# Changing a minibinder against a Citrobacter LuxR-family regulator

The target was a LuxR-family transcriptional regulator from Citrobacter.

Target sequence: MNIVIRSDDTYYKMGLIALLTNFLHNTCQQRTLTFADYQAENISDAQIIITVLRPGEMYLCHPELLNVAPKLMVGIVETEHMPARSALPDCLKQIVLIPQDATVAEISSVIKYHWLRKQNEEPVRGEQDCAGCTHRMFSERQGRMLELLLAGLSSRQVGEQMNIAQKTVLAHRQALLHKFRLRTNCELMRFLLAMQQKKSTRLRGFLETGNEIEC

Starting binder sequence: MNFEKIKELLDKYKGSSTAIGYAVFAVFKNIEKYSKEFLIDFIERMLERKDLLTEDEIKFIKKLLEEIKKQ

Predicted structure:
């Protein structure tokens, strides 16, 4: 059985590996488990995909999850950032959401329920693109502002670089917080850093333009 | 190193575990594979993530740290 886990937290990932190994061995009598890196070829071969989604990430297009057919797709989300299902992009429509502070017993119960249900099966609903992913598109101005914020510029310095008032920069930051359901500027900065990491994995179009996204 | 007290603590723990806290059990079930220095560093890093642990897990993990440091 092939399992792929996306997590930036090594210790959380270790905990997930341990609980899945124990659960799948004891409940599903799986003798061979393979935990592979979060890479496109491994994702396409996976029966279980688990992604730990930071605040805001659940509203992005995940092109690596388009046209995949796992038996189970799980999203781990901070409880305070649990999304409404209607807000999810099409690439995450099949995802089962679990709070990050859930106990091992709760996680195991949810996985068991959905794993057994998926054995009688529904086809994985994959889309050719993230047509419903409005959150992946930034205006050219928003994109420039985000790049300057990531470079460490203050709102005043961003305003100077863009020839706009600092008040206007602050308004754009608030609009981004609302757009991605982020509660603080700290969450915004962590979200922006996560998006920058995606640029290094052929997902660069999120911040620049949609026409630069190639899978 | 004598890990019998630590194994007793693991056996007596009755609290529920979060996924991140379960990593502690996974490491400590195989405690002989790890150096004392690694175990201390691992626990201290886990205690930096108190936002992902229950109060009972935090108390338990602190007890494990105290027992390792006695070795």

Nothing here was measured in the laboratory: the structures and the effects on binding were all computed predictions.

## Methionine in place of Phe42

We began in the binder's third helix, with methionine in place of Phe42, which lay against the target's Tyr11. Predicted binding improved, and this design became the incumbent, our best so far. Methionine kept the same partner, so the contacts alone did not explain the gain, though a flexible chain may have fitted the tyrosine ring more comfortably.

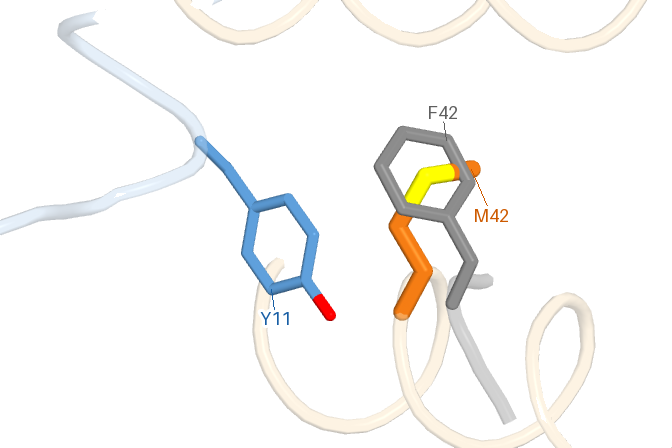
Methionine in place of Phe42 beside the target's Tyr11, with the old side chain gray, the new one orange and target residues blue. Dashes in these pictures mark polar contacts in a single prediction; a bond that most other predictions lack is treated as absent in the text.

## Lysine in place of Tyr22

Next came lysine in place of Tyr22, a second-helix residue resting on the target's Ala18, Leu19 and Val104. Computed binding fell sharply, and the model could no longer place the binder reliably. Those partners were all hydrophobic, and a slender, charged chain was probably a poor substitute for a broad ring.

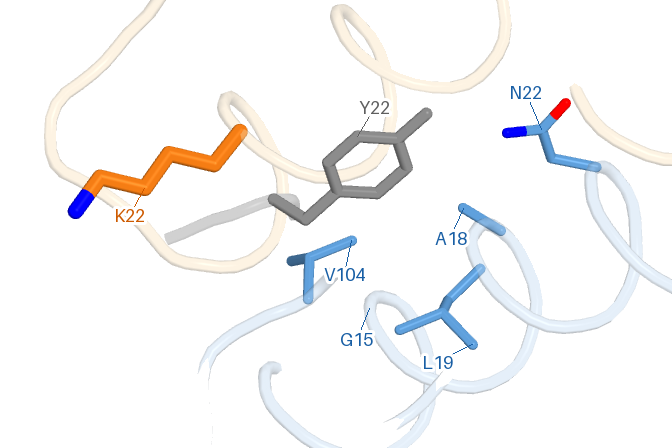
Lysine in place of Tyr22, with the target's Ala18, Leu19 and Val104.

## Aspartate in place of Ala19

In the same helix, Ala19 nestled against the target's Tyr12 and Leu16. With aspartate in its place, the predicted loss was large, and no dependable pose emerged. Burying a carboxylate among such neighbors would strip away its water without offering a countercharge.

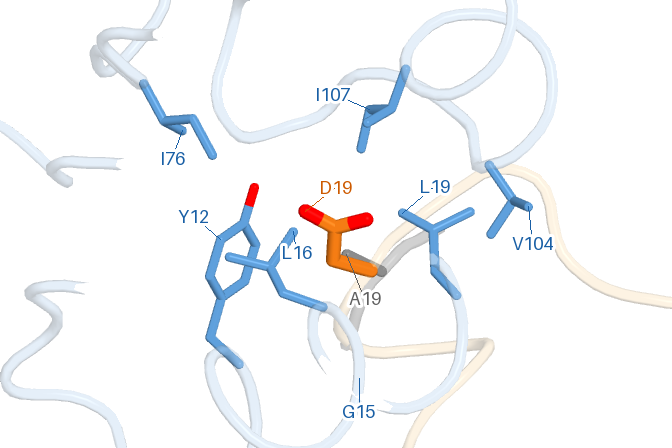
Aspartate in place of Ala19, laid onto the earlier pose near the target's Tyr12 and Leu16.

## Glutamine in place of Thr18

What about glutamine in place of Thr18? This binder loop residue only grazed the target's stretch from Asp101 to Val104. Predicted affinity decreased greatly, leaving the binder's position uncertain. Such light contacts hardly accounted for that; perhaps threonine helped shape the loop leading into the second helix.

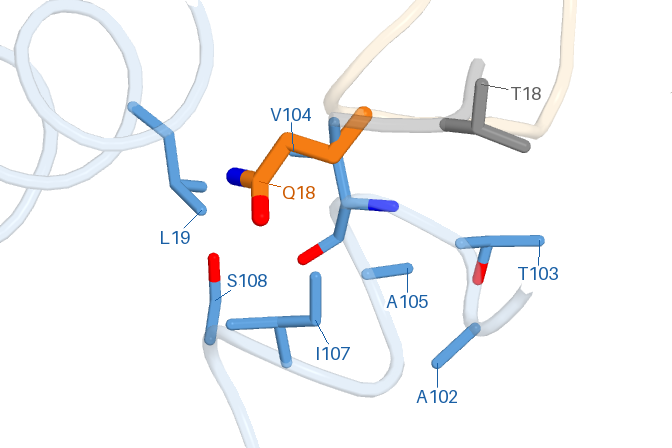
Glutamine in place of Thr18, laid onto the earlier pose near the target's Ala102, Thr103 and Val104.

## Glycine in place of Ala23

Back in the second helix, we had glycine in place of Ala23, which touched the target's Met14. This design was less likely to bind, by the model, and lacked a trustworthy pose. Losing the methyl group presumably removed a small hydrophobic contact, and glycine also tends to loosen helices.

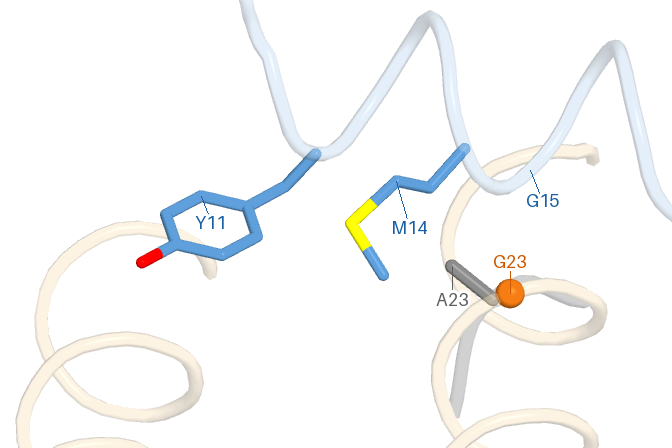
Glycine in place of Ala23, with the target's Tyr11, Met14 and Gly15.

## Arginine in place of Asp41, leucine in place of Asp51

Two replacements arrived together: arginine in place of Asp41 in the third helix, and leucine in place of Asp51 in the following loop. The aspartates had brushed the target's Tyr11 and Asp101, respectively. Computed binding went far down, with no convincing arrangement of the complex. The faint contacts gave little explanation, and neither replacement could be blamed individually.

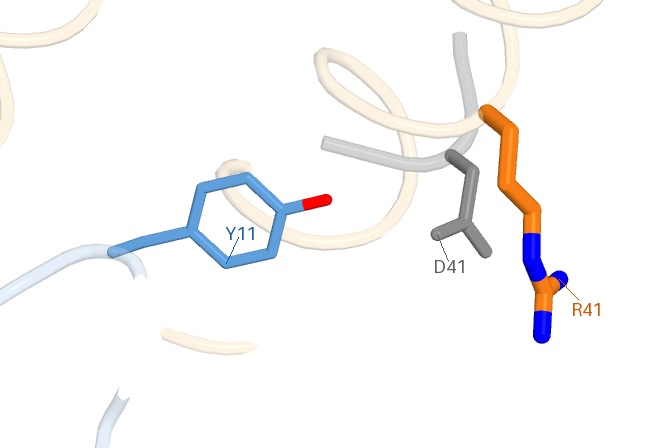
Arginine in place of Asp41, beside the target's Tyr11.

## Isoleucine in place of Arg45

The next design had isoleucine in place of Arg45, another third-helix residue leaning on the target's Tyr11. Predicted binding was greatly reduced, and the pose became unreliable. Arginine can lay its long chain and flat, charged tip along an aromatic ring, which short, branched isoleucine may have been unable to imitate.

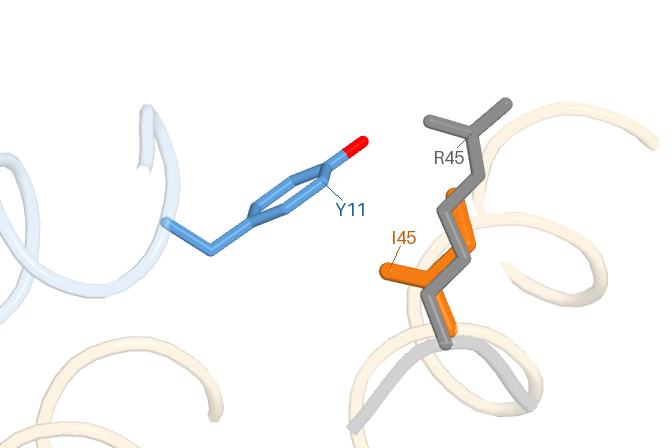
Isoleucine in place of Arg45, beside the target's Tyr11.

## Histidine in place of Arg49

Then came histidine in place of Arg49. This binder loop residue had formed a salt bridge with the target's Asp9 at the start, but in the incumbent it only skimmed Asp9, Glu78 and Gln100. The result was a predicted loss, without a well-defined pose. Shorter and mostly neutral, histidine was probably less suited to these acidic surroundings.

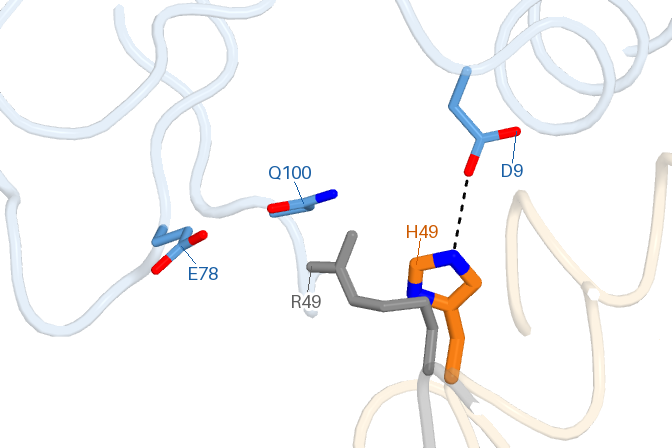
Histidine in place of Arg49, with the target's Asp9, Glu78 and Gln100.

## Lysine in place of Ile20

Now consider lysine in place of Ile20, which sat in the second helix against the target's Tyr11 and Tyr12. Predicted affinity increased greatly, and this design became the incumbent. Lysine kept both tyrosine contacts and also reached the target's Asp9, forming a salt bridge, while the binder's Leu52 settled against Asp9 too. The likely lesson was that one side chain could do two jobs, its hydrocarbon stem covering the rings and its tip pairing with the acid.

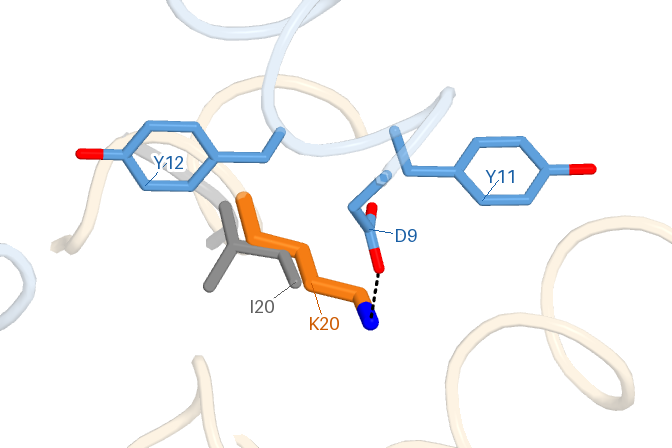
Lysine in place of Ile20, with the target's Asp9, Tyr11 and Tyr12.

## Arginine in place of Ala23

With Lys20 carried forward, we returned to the second-helix contact with the target's Met14, this time with arginine in place of Ala23. By the model, the design was far less likely to bind, and it found no secure placement. Together with glycine, this suggested a tight spot where a methyl group was useful but a long, charged chain had no room.

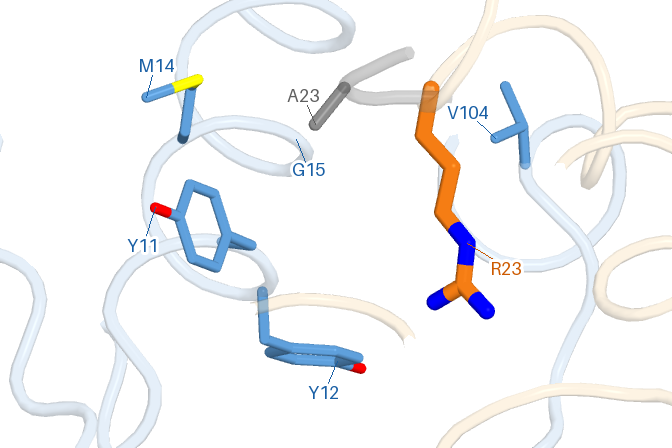
Arginine in place of Ala23, laid onto the earlier pose near the target's Tyr11, Met14 and Gly15.

## Alanine in place of Thr18

Another design put alanine in place of Thr18, the loop residue lightly touching the target from Asp101 to Val104. A large predicted loss followed, again with an uncertain pose. Since both a longer and a shorter side chain had fared badly, crowding alone seemed an unlikely cause. Threonine's hydroxyl or branched shape may have supported the loop, though the contacts could not establish that.

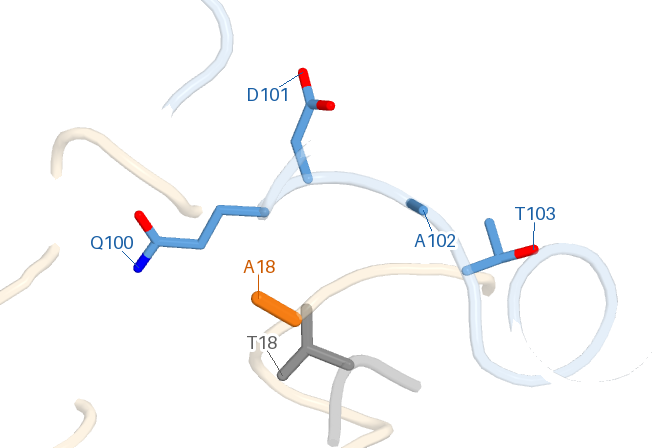
Alanine in place of Thr18, with the target's Gln100, Asp101, Ala102 and Thr103.

## Lysine in place of Ser17, asparagine in place of Leu52

Here two binder loops changed, with lysine in place of Ser17 and asparagine in place of Leu52. Ser17 had made a backbone-to-backbone hydrogen bond with the target's Val104, while Leu52 lay against the target's Asp9, Tyr12 and Gln100. Computed binding went up, and both replacements entered the incumbent.

Lys17 preserved the backbone bond. Asn52 gave up Asp9, stayed against Tyr12 and Gln100, and added a hydrogen bond to Gln100. The binder's Asp51 also came close to the target's like-charged Asp9. The new hydrogen bond was a plausible benefit, but neither replacement was tested alone.

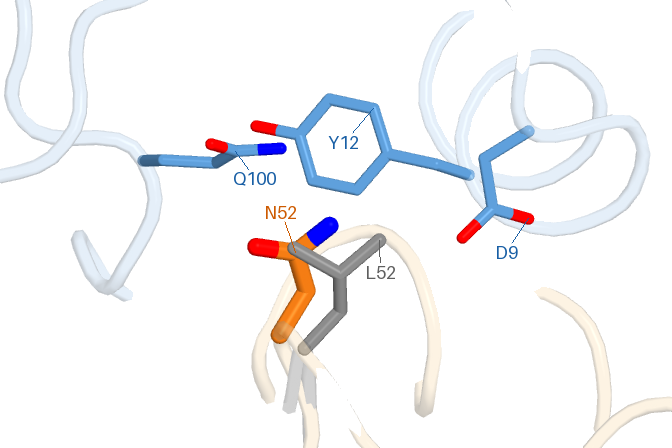
Asparagine in place of Leu52, with the target's Asp9, Tyr12 and Gln100.

## Valine in place of Ala19

We revisited the second helix with valine in place of Ala19, the neighbor of the target's Tyr12 and Leu16. Predicted binding was essentially unchanged, so alanine stayed. Valine kept those partners and added the target's Gly15 and Ile107. Elsewhere, however, the binder's Lys20 lost its packing against Asp9, and Asn52 lost its Tyr12 contact and its hydrogen bond to Gln100. The gains and losses may have cancelled.

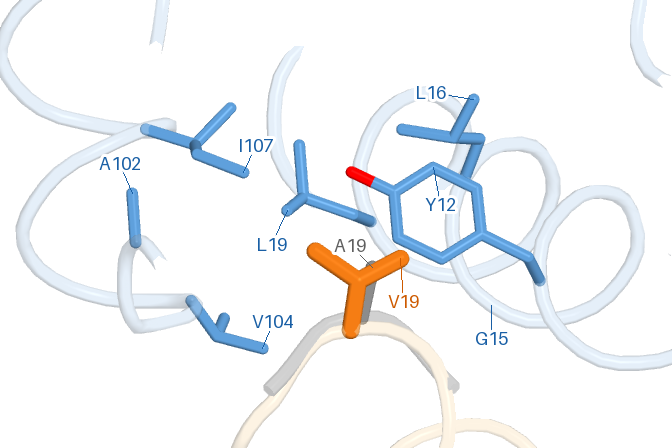
Valine in place of Ala19, with the target's Tyr12, Gly15, Leu16 and Ile107.

## Glutamate in place of Asp41

In the third helix came glutamate in place of Asp41, which by then had no lasting contact with the target. Predicted affinity held about level, and the incumbent remained. Glutamate just reached the target's Tyr11, and the binder's Arg45 regained contact with that ring. Keeping the same charge at the edge of the interface apparently disturbed little.

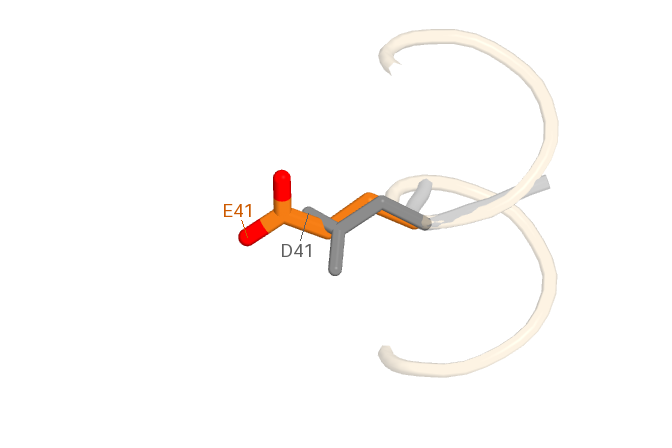
Glutamate in place of Asp41, with no target residue near enough to be drawn.

## Tyrosine in place of Phe3, lysine in place of Asn52

This design combined tyrosine in place of Phe3 with lysine in place of Asn52. Phe3, in the first helix, had no steady target partner; Asn52 touched the target's Tyr12 and Gln100, hydrogen bonding to the latter. There was no clear predicted gain or loss, and neither replacement was kept.

Tyr3 stayed out of the interface. Lys52 retained both neighbors but exchanged the hydrogen bond for a salt bridge with the target's Asp9, while the binder's Arg45 met Tyr11. That may have been an even trade, although the paired replacements left it unproven.

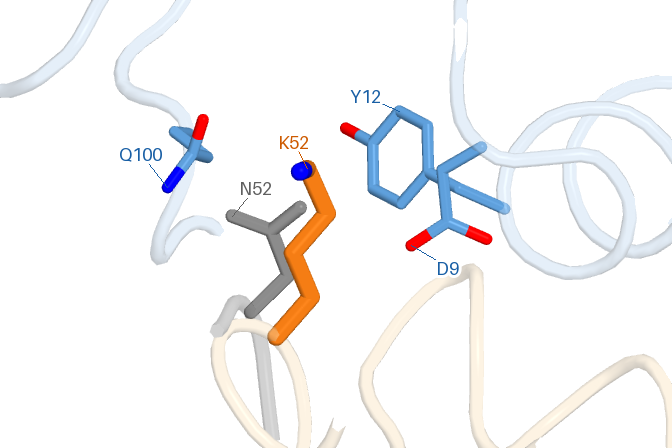
Lysine in place of Asn52, with the target's Asp9, Tyr12 and Gln100.

## The resulting design and the target's preferences

The best design overall carried Lys17, Lys20, Met42 and Asn52. Its predicted binding was greatly improved over the start, and its interface was modelled with confidence.

Final binder sequence: MNFEKIKELLDKYKGSKTAKGYAVFAVFKNIEKYSKEFLIDMIERMLERKDNLTEDEIKFIKKLLEEIKKQ

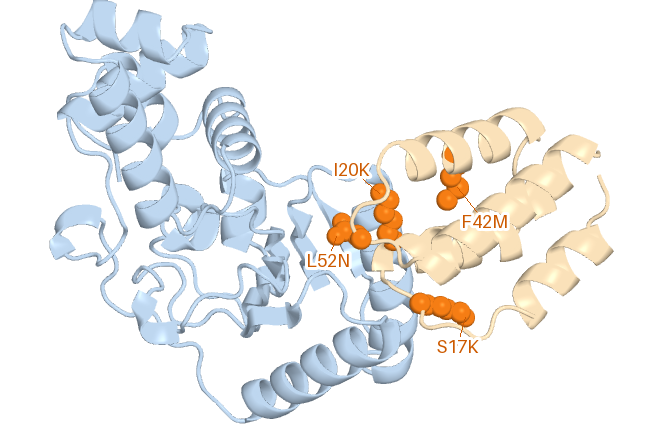
The whole final complex, with the target pale blue, the binder pale orange and side chains differing from the start as orange spheres.

So what did this target want? The predictions favored a closely fitted hydrophobic center: the binder's Tyr22 over the target's Ala18, Leu19 and Val104, alanine at 23 against Met14, and a small nonpolar residue at 19 against Tyr12 and Leu16. The binder's Met42 and Met46 covered the target's Tyr11.

Beside that center, they favored long, positive side chains. The binder's Lys20 spanned the target's Tyr11 and Tyr12 to pair with Asp9, while Arg49 ended up forming salt bridges with the target's Asp8 and Asp9 and a hydrogen bond to the Asp8 backbone. In the loops, binder position 17 held the target's Val104 through its backbone, and position 52 accommodated asparagine or lysine beside the target's Gln100.

The predictions argued against aspartate at binder position 19, lysine at 22, glycine or arginine at 23, and changing Asp41 and Asp51 together to arginine and leucine. They also favored keeping Thr18, Arg45 and Arg49, whose replacement reduced computed binding even where their contacts had looked light or intermittent.